# Mutating a nanobody against a C-type lysozyme inhibitor domain

A lysine in a short loop, followed by an aspartate and a glycine, was the most distinctive residue of the site studied here. The target was a C-type lysozyme inhibitor domain-containing protein from Fluviicola, and the binder was a nanobody (VHH). All structures and all changes in binding were computational predictions, and none was checked by experiment.

Target sequence: MKKNVLALLSILFLFSCGNNDSVFKKNRNMEFNCENDFKVHFKESTTITNSDSTTTISVSVKSKNLNEEYIMQQVRAASGVKYATKDGKFIFWEHQGEFSFGTEDSTYCLCE

Starting nanobody: EVQLVESGGGLVQAGGSLRLSCVASGIDIDDRYLAWYRQPPGNERDWVATIVGSIKYYADSVKGRFTVSRDNAKNTLYLQMNSLEPEDTATYYCWDLADNIWGQGTLVTVSS

The predicted pose of the binder on its target:
Amino acid sequence: MKKNVLALLSILFLFSCGNNDSVFKKNRNMEFNCENDFKVHFKESTTITNSDSTTTISVSVKSKNLNEEYIMQQVRAASGVKYATKDGKFIFWEHQGEFSFGTEDSTYCLCE
Amino acid sequence: EVQLVESGGGLVQAGGSLRLSCVASGIDIDDRYLAWYRQPPGNERDWVATIVGSIKYYADSVKGRFTVSRDNAKNTLYLQMNSLEPEDTATYYCWDLADNIWGQGTLVTVSS
Repeated sequence: MKKNVLALLSILFLFSCGNNDSVFKKNRNMEFNCENDFKVHFKESTTITNSDSTTTISVSVKSKNLNEEYIMQQVRAASGVKYATKDGKFIFWEHQGEFSFGTEDSTYCLCE
Repeated sequence: EVQLVESGGGLVQAGGSLRLSCVASGIDIDDRYLAWYRQPPGNERDWVATIVGSIKYYADSVKGRFTVSRDNAKNTLYLQMNSLEPEDTATYYCWDLADNIWGQGTLVTVSS
């Protein structure tokens, strides 16, 4: 007997009803063709509920040897706009109108 | 000049605890991405923990044992290390992603 399926459907309905007031969603998608046949898809999703804001950023990177999705966050930078994984290993960085993907010490590709 | 100075390392028996400090100067740590890394003897630096805003992340190997925190009034980042294991033996570094600045490190030795 799958009683939990009915409870899940009820919970989903209640959550939907409870989140409609003062909800604002903003999505930003950018696609890049980068050096060395890298393809990068940047996705930023922001939800604003009653003056609280939640933003999720994912950077999907594809090449011959890499096919990964990275969850990133915007971080403070000396210049430009920088996004980093939680361990700081991977960086997506806008500086002077150019985007790059790599690490803090090595740029893998420049993107247009 | 931005500087990060670690302290609090030393020799401790397995199962023991240590608290590391990283004092920052030339920057305000309040809204920065700050991380702890460690370098075991003869190995590469490994990510340990990150704090950014109110968000904290941990490597799987230290979850539940280590806690990162900061005191903005003292401009100091902390790493509380509990239930230490010999595998935690390393030089511990703090890192400021925005300026790509590392401290000089503090050695932690965990004996059996």

Residues are numbered sequentially along each chain, not by an antibody scheme. The loop lysine, target Lys86, initially lay against binder Tyr33, Trp47 and Tyr57. Nearby strands of the target presented Gln73, Val75 and Arg76. Each design was built on the best sequence so far, called the parent sequence, and compared with it.

## 1. D31E, R32Y and V52E

The design carrying D31E, R32Y and V52E was a poorer predicted binder. In the parent sequence, CDR1 Asp31 formed a salt bridge with target Arg76, binder Arg32 lay against that arginine despite their like charges, and CDR2 Val52 grazed target Gln73. The longer Glu31 may have fitted the salt bridge less well, but the variant could not be placed reliably, so the cause remained open.

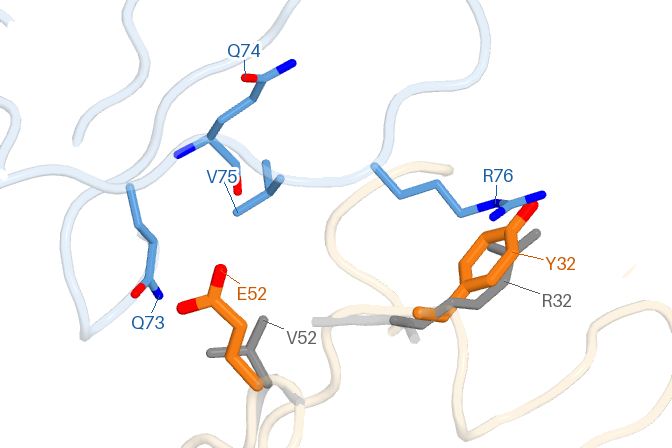
R32Y and V52E overlaid on the parent pose near target Gln73, Val75 and Arg76, with old side chains gray, new ones orange and target residues blue. Only one of the repeated predictions is pictured each time, with dashes for its possible hydrogen bonds; the description keeps to bonds found in a majority of the models.

## 2. Y33V and A98D

The predicted effect of Y33V with A98D was negative. CDR1 Tyr33 had covered target Val75, Lys86 and Gly88 and hydrogen-bonded to the backbone of Thr85, Lys86 and Gly88, while CDR3 Ala98 had rested on target Arg76. No dependable complex emerged. Valine was probably too small to replace the ring, and an aspartate within reach of Arg76 evidently did not compensate.

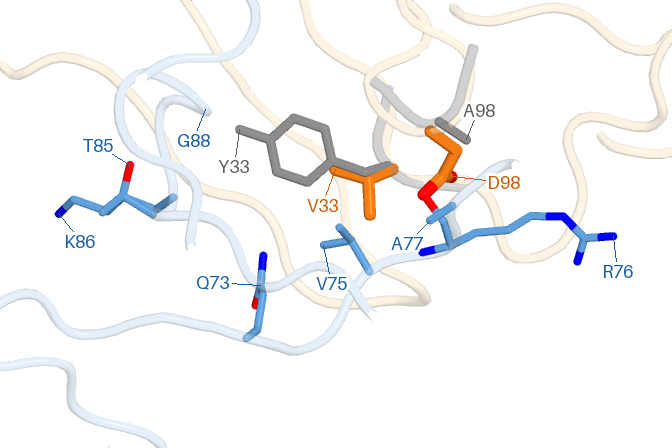
Y33V and A98D superimposed on the parent pose, with target Val75, Arg76, Lys86 and Gly88.

## 3. A98I and D99S

Together, A98I and D99S were expected to hurt binding. In CDR3, Ala98 had sat against target Arg76, and Asp99 had only brushed target Ala78. The new binding mode was uncertain. A branched isoleucine may have crowded the space beside Arg76, although its effect could not be separated from that of the serine.

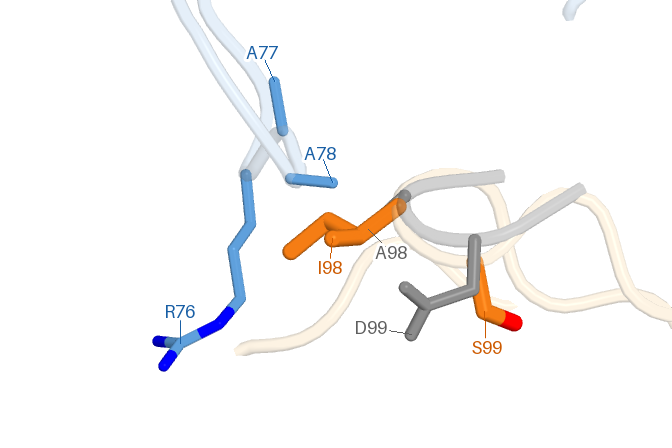
A98I and D99S laid over the parent pose beside target Arg76, Ala77 and Ala78.

## 4. V52Q and Y57E

V52Q and Y57E gave a poorer predicted binder. Both lay in CDR2, where Tyr57 had hydrogen-bonded to target Gln73 and packed against Lys86, and Val52 had made marginal contact with Gln73. The variant's position was unresolved. Glutamate complements lysine in charge, but it lacks a flat face to cover the hydrocarbon part of the lysine side chain, which may have mattered more.

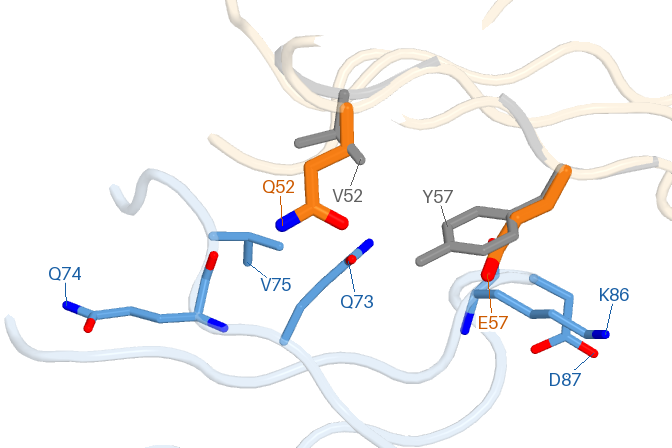
Y57E and V52Q overlaid on the parent pose near target Gln73, Val75 and Lys86.

## 5. R32E and Y57D

For R32E with Y57D, the predicted effect was negative. These mutations put acids where binder Arg32 had met target Arg76 and where Tyr57 had met target Gln73 and Lys86. Both looked electrostatically attractive, yet no trustworthy arrangement resulted. Exposed charge pairs often gain little over contact with water, perhaps too little here to offset the lost ring.

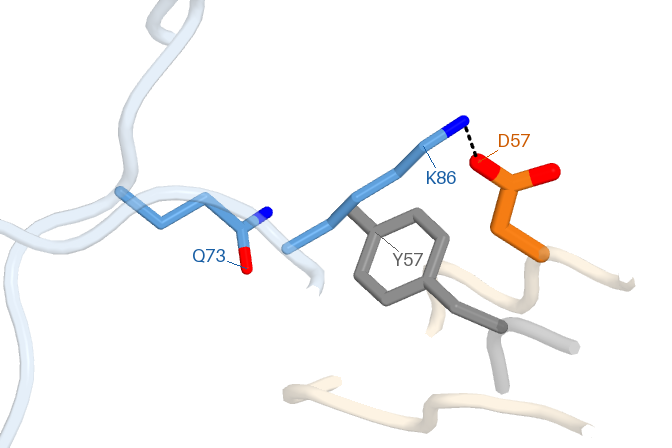
Y57D shown with target Gln73 and Lys86.

## 6. R32Y, A98D and N100D

The combination of R32Y, A98D and N100D was expected to hurt. Binder Arg32 and Ala98 had both touched target Arg76, and CDR3 Asn100 had lain against target Glu104 and hydrogen-bonded to Asp105. The variant's contacts could not be established, but an aspartate at position 100 would plausibly be repelled by those acidic neighbors.

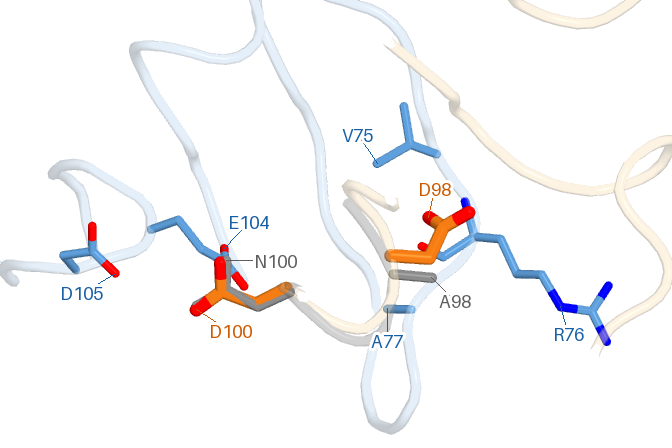
A98D and N100D superimposed on the parent pose, with target Arg76, Glu104 and Asp105.

## 7. L97E and N100K

With L97E and N100K, the nanobody became a poorer predicted binder. CDR3 Leu97 had made hydrophobic contact with target Val75, and Asn100 had faced target Glu104 and Asp105. The model did not settle on a clear complex. Burying glutamate against valine would be costly and may have outweighed any attraction between Lys100 and the acids.

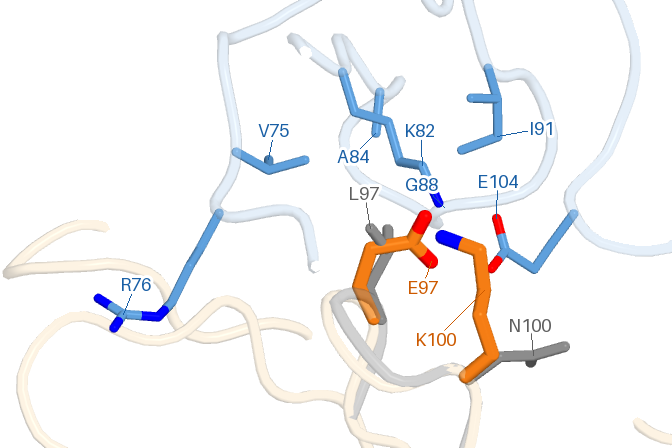
L97E and N100K laid over the parent pose near target Val75, Lys82, Ala84 and Glu104.

## 8. R32D and A98D

R32D paired with A98D had a negative predicted effect. Both original side chains had touched target Arg76, which already had a salt-bridge partner in binder Asp31. No reliable placement was found for the variant. Surrounding this arginine with more acids appeared unproductive, though the contacts did not show why.

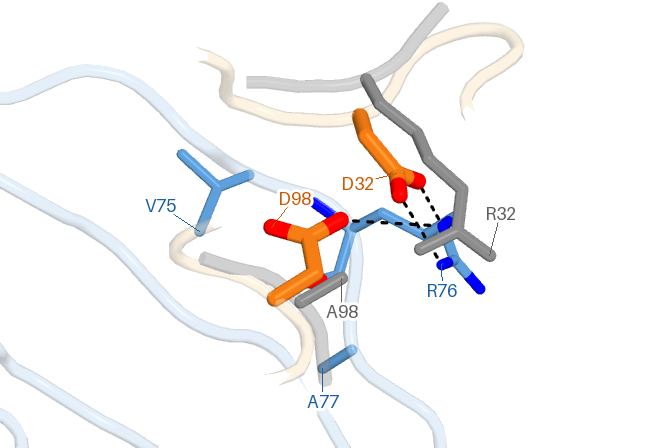
A98D and R32D shown with target Val75, Arg76 and Ala77.

## 9. Y33Q and Y57L

The mutations Y33Q and Y57L were expected to hurt binding. They removed both tyrosines flanking target Lys86, and the resulting interface was ill-defined. Glutamine retained hydrogen-bonding ability and leucine retained hydrophobicity, which suggested that neither property was enough without the broad surface of a ring.

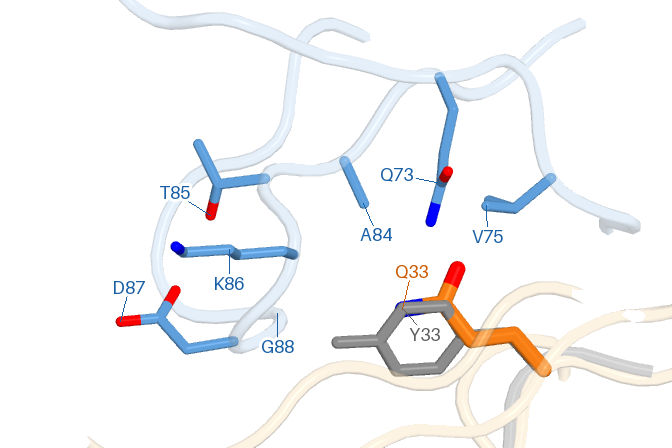
Y33Q overlaid on the parent pose beside target Val75 and the loop from Thr85 to Gly88.

## 10. Y33F and V52L

The design carrying Y33F and V52L was a better predicted binder, and it became the parent sequence. Phe33 gave up the tyrosine's hydrogen bonds to the target backbone, but kept its contacts with Val75, Lys86 and Gly88 and added Asp87. Leu52 packed against target Gln73, which valine had scarcely reached. The hydroxyl therefore seemed dispensable. Closer nonpolar packing probably explained the gain, although neither mutation could be credited alone.

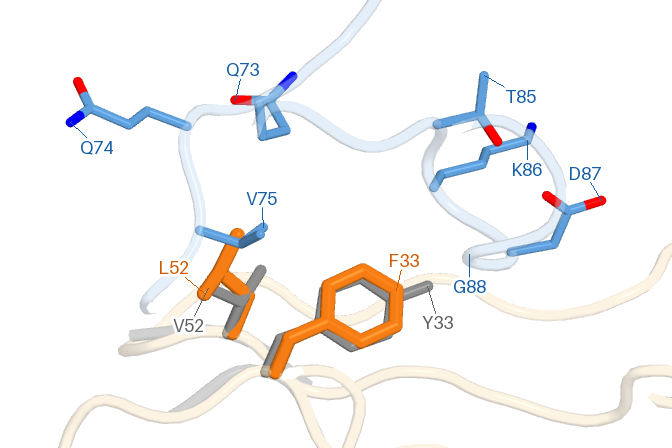
Y33F and V52L shown with target Gln73, Val75, Lys86, Asp87 and Gly88.

## 11. Y57L and N100Y

The predicted effect of Y57L with N100Y was strongly negative. In the new parent sequence, Tyr57 lay along target Lys86 and Asn100 against target Glu104. The variant had no well-defined binding mode. As in designs 4, 5 and 9, a loss accompanied removal of the ring at position 57, and the bulky Tyr100 may have added to it.

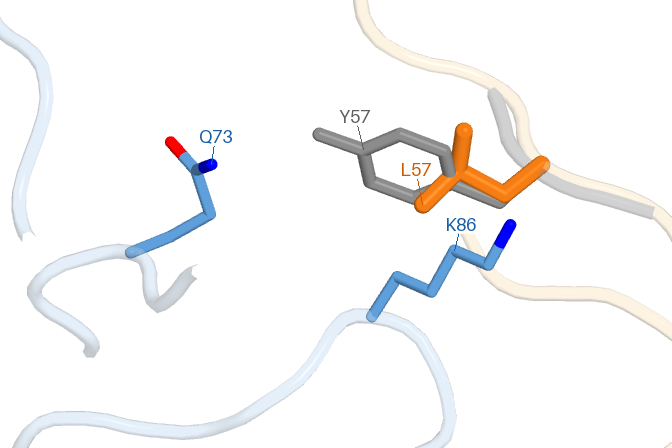
Y57L superimposed on the parent pose near target Gln73 and Lys86.

## 12. R32Q and D99W

R32Q and D99W left predicted binding essentially unchanged and were not kept. Gln32 removed the like-charge pairing with target Arg76 but made only glancing contact with it, and binder Ala98 lost its own contact with that arginine. Neither Asp99 nor Trp99 engaged the target steadily. Reduced repulsion and reduced packing may have canceled out.

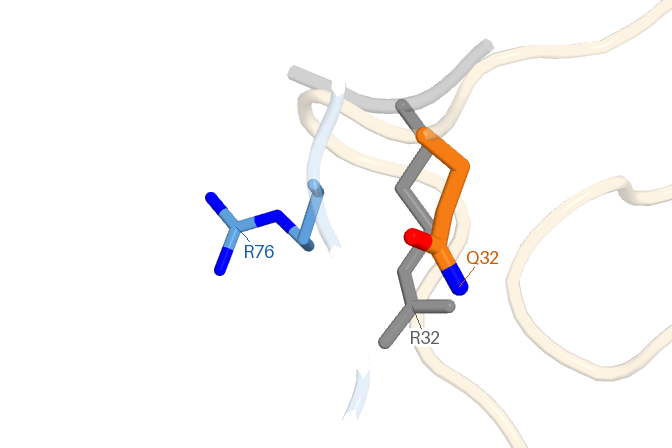
R32Q shown with target Arg76.

## 13. K56L and Y57W

K56L together with Y57W was expected to help, and both were carried forward. Where Tyr57 had packed against target Lys86, the larger Trp57 spanned Lys86 and Gln73. Position 56, also in CDR2, made no lasting target contact as either lysine or leucine. The wider ring was thus the likelier source of the gain, although it was not tested alone.

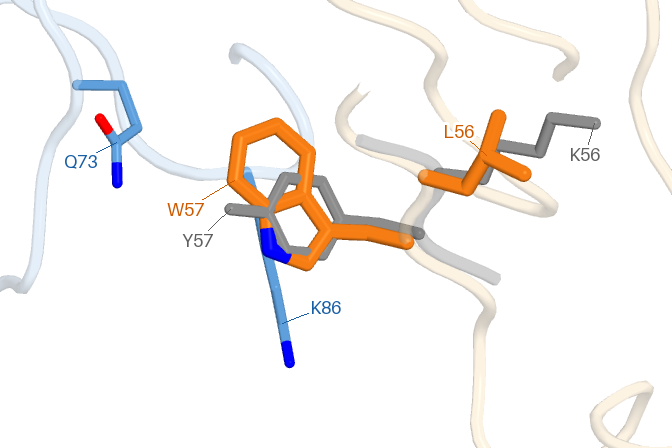
Y57W and K56L shown with target Gln73 and Lys86.

## 14. D28T and A98N

The predicted effect of D28T with A98N was roughly neutral, so the parent sequence was retained. Asn98 exchanged alanine's packing on target Arg76 for a hydrogen bond to that residue's backbone, while binder Arg32 stopped packing against it. CDR1 position 28 had no stable target contact before or after. The new bond may simply have balanced the lost packing.

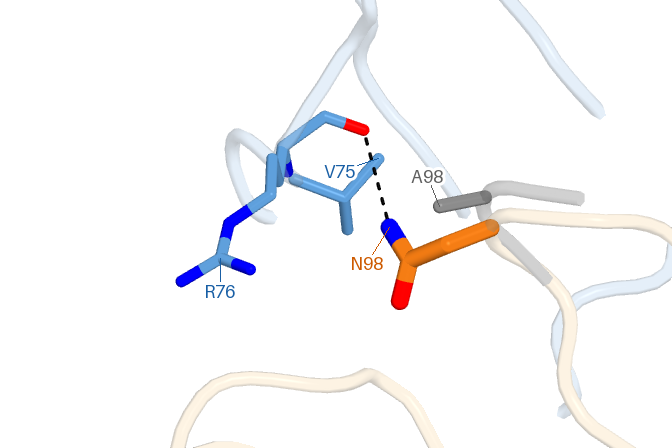
A98N shown with target Val75 and Arg76.

## 15. F33Y and W57Y

Restoring the original tyrosines through F33Y and W57Y produced a much poorer predicted binder. Phe33 had covered target Val75 and the loop from Lys86 to Gly88, and Trp57 had bridged target Gln73 and Lys86. The variant could not be positioned with confidence. Because Leu52 and Leu56 remained, the result suggested that one or both ring substitutions had contributed to the earlier gains.

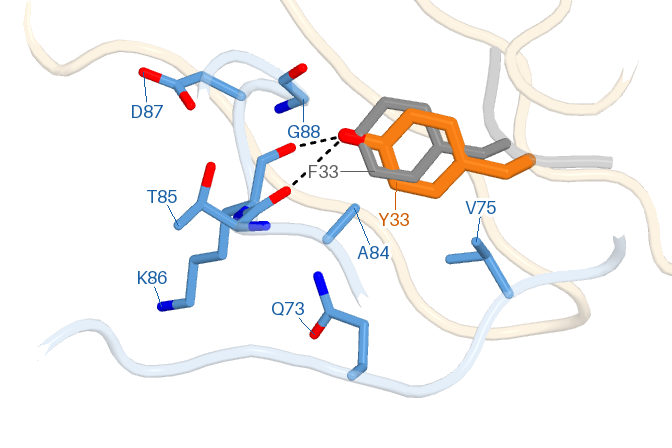
F33Y shown with target Val75, Thr85, Lys86, Asp87 and Gly88.

## 16. D30S, I55K and A98N

D30S, I55K and A98N had a positive predicted effect and were all adopted. CDR2 Lys55 hydrogen-bonded to target Gln73, which isoleucine had only skimmed. Asn98 again bonded to the backbone of target Arg76 and now also packed against Val75. CDR1 position 30 had no steady contact in either form.

Elsewhere, binder Leu97 gained packing against target Val75 and Lys82 and a hydrogen bond from its backbone to Lys82. Binder Arg32 left target Arg76, ending the like-charge contact, and Asn100 lost its bond to target Asp105. Since A98N had brought no gain alongside D28T, the improvement probably depended on Lys55, Ser30 or the combination.

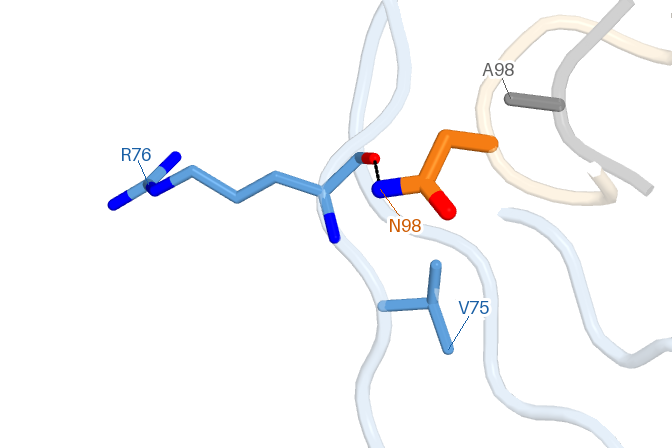
A98N shown beside target Val75 and Arg76.

## 17. F33Y, T50I and N98D

The mutations F33Y, T50I and N98D were expected to hurt substantially and were discarded. Phe33 had covered target Val75 and the lysine loop, CDR2 Thr50 had hydrogen-bonded to the backbone of target Lys86, and Asn98 had touched Val75 and bonded to the backbone of Arg76. No credible complex was obtained. Isoleucine lacks threonine's hydroxyl, and aspartate lacks asparagine's hydrogen-bond donor, so both bonds may have been lost. The returning tyrosine could also have contributed.

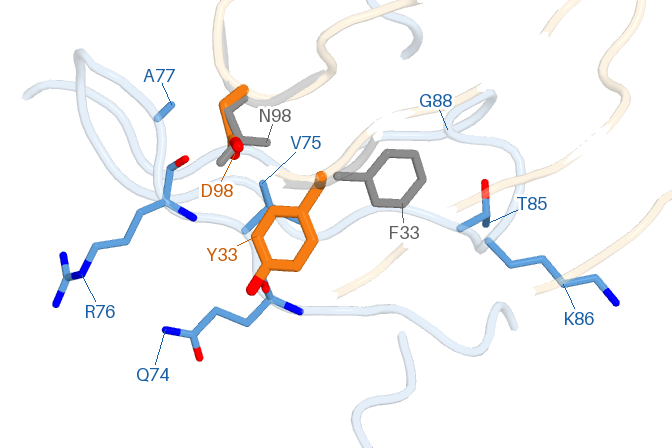
F33Y and N98D laid over the parent pose near target Val75, Arg76, Lys86 and Gly88.

## The resulting nanobody

Design 16 was the best overall. It was a far better predicted binder than the starting nanobody, and its interface was modelled with confidence. It carried D30S, Y33F, V52L, I55K, K56L, Y57W and A98N.

Final sequence: EVQLVESGGGLVQAGGSLRLSCVASGIDISDRFLAWYRQPPGNERDWVATILGSKLWYADSVKGRFTVSRDNAKNTLYLQMNSLEPEDTATYYCWDLNDNIWGQGTLVTVSS

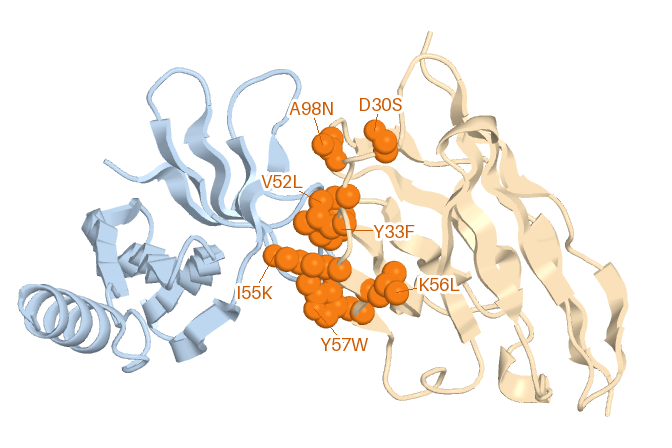
The whole final complex, with the target pale blue, the binder pale orange and the side chains that differ from the start as orange spheres.

## What the target wants from a binder

The predictions favored aromatic rings around target Lys86: phenylalanine at binder position 33, tryptophan at 57 and the unchanged framework Trp47. Binder Thr50 and Tyr37 anchored the same loop through hydrogen bonds to the backbone of Lys86 and Asp87. At target Gln73, the favored design combined packing from Leu52 and Trp57 with a hydrogen bond from Lys55.

In CDR3, the models favored a hydrophobic Leu97 against target Val75, Lys82, Ala84 and Gly88, with Trp95 against Gly88 and Glu104. Neutral asparagines suited position 98, beside the Arg76 backbone, and position 100, beside Glu104. Binder Asp99 bonded to the backbone of target Ala78, although tryptophan had been tolerated there earlier.

The predictions disfavored designs that removed the ring at 33 or 57, restored tyrosine at 33, or placed acids at 32, 52, 57, 97, 98 or 100. Mutations were always made in groups, so these individual preferences remain inferences. Overall, despite the lysines and arginine at this site, the predictions favored close packing and well-placed hydrogen bonds over added negative charge.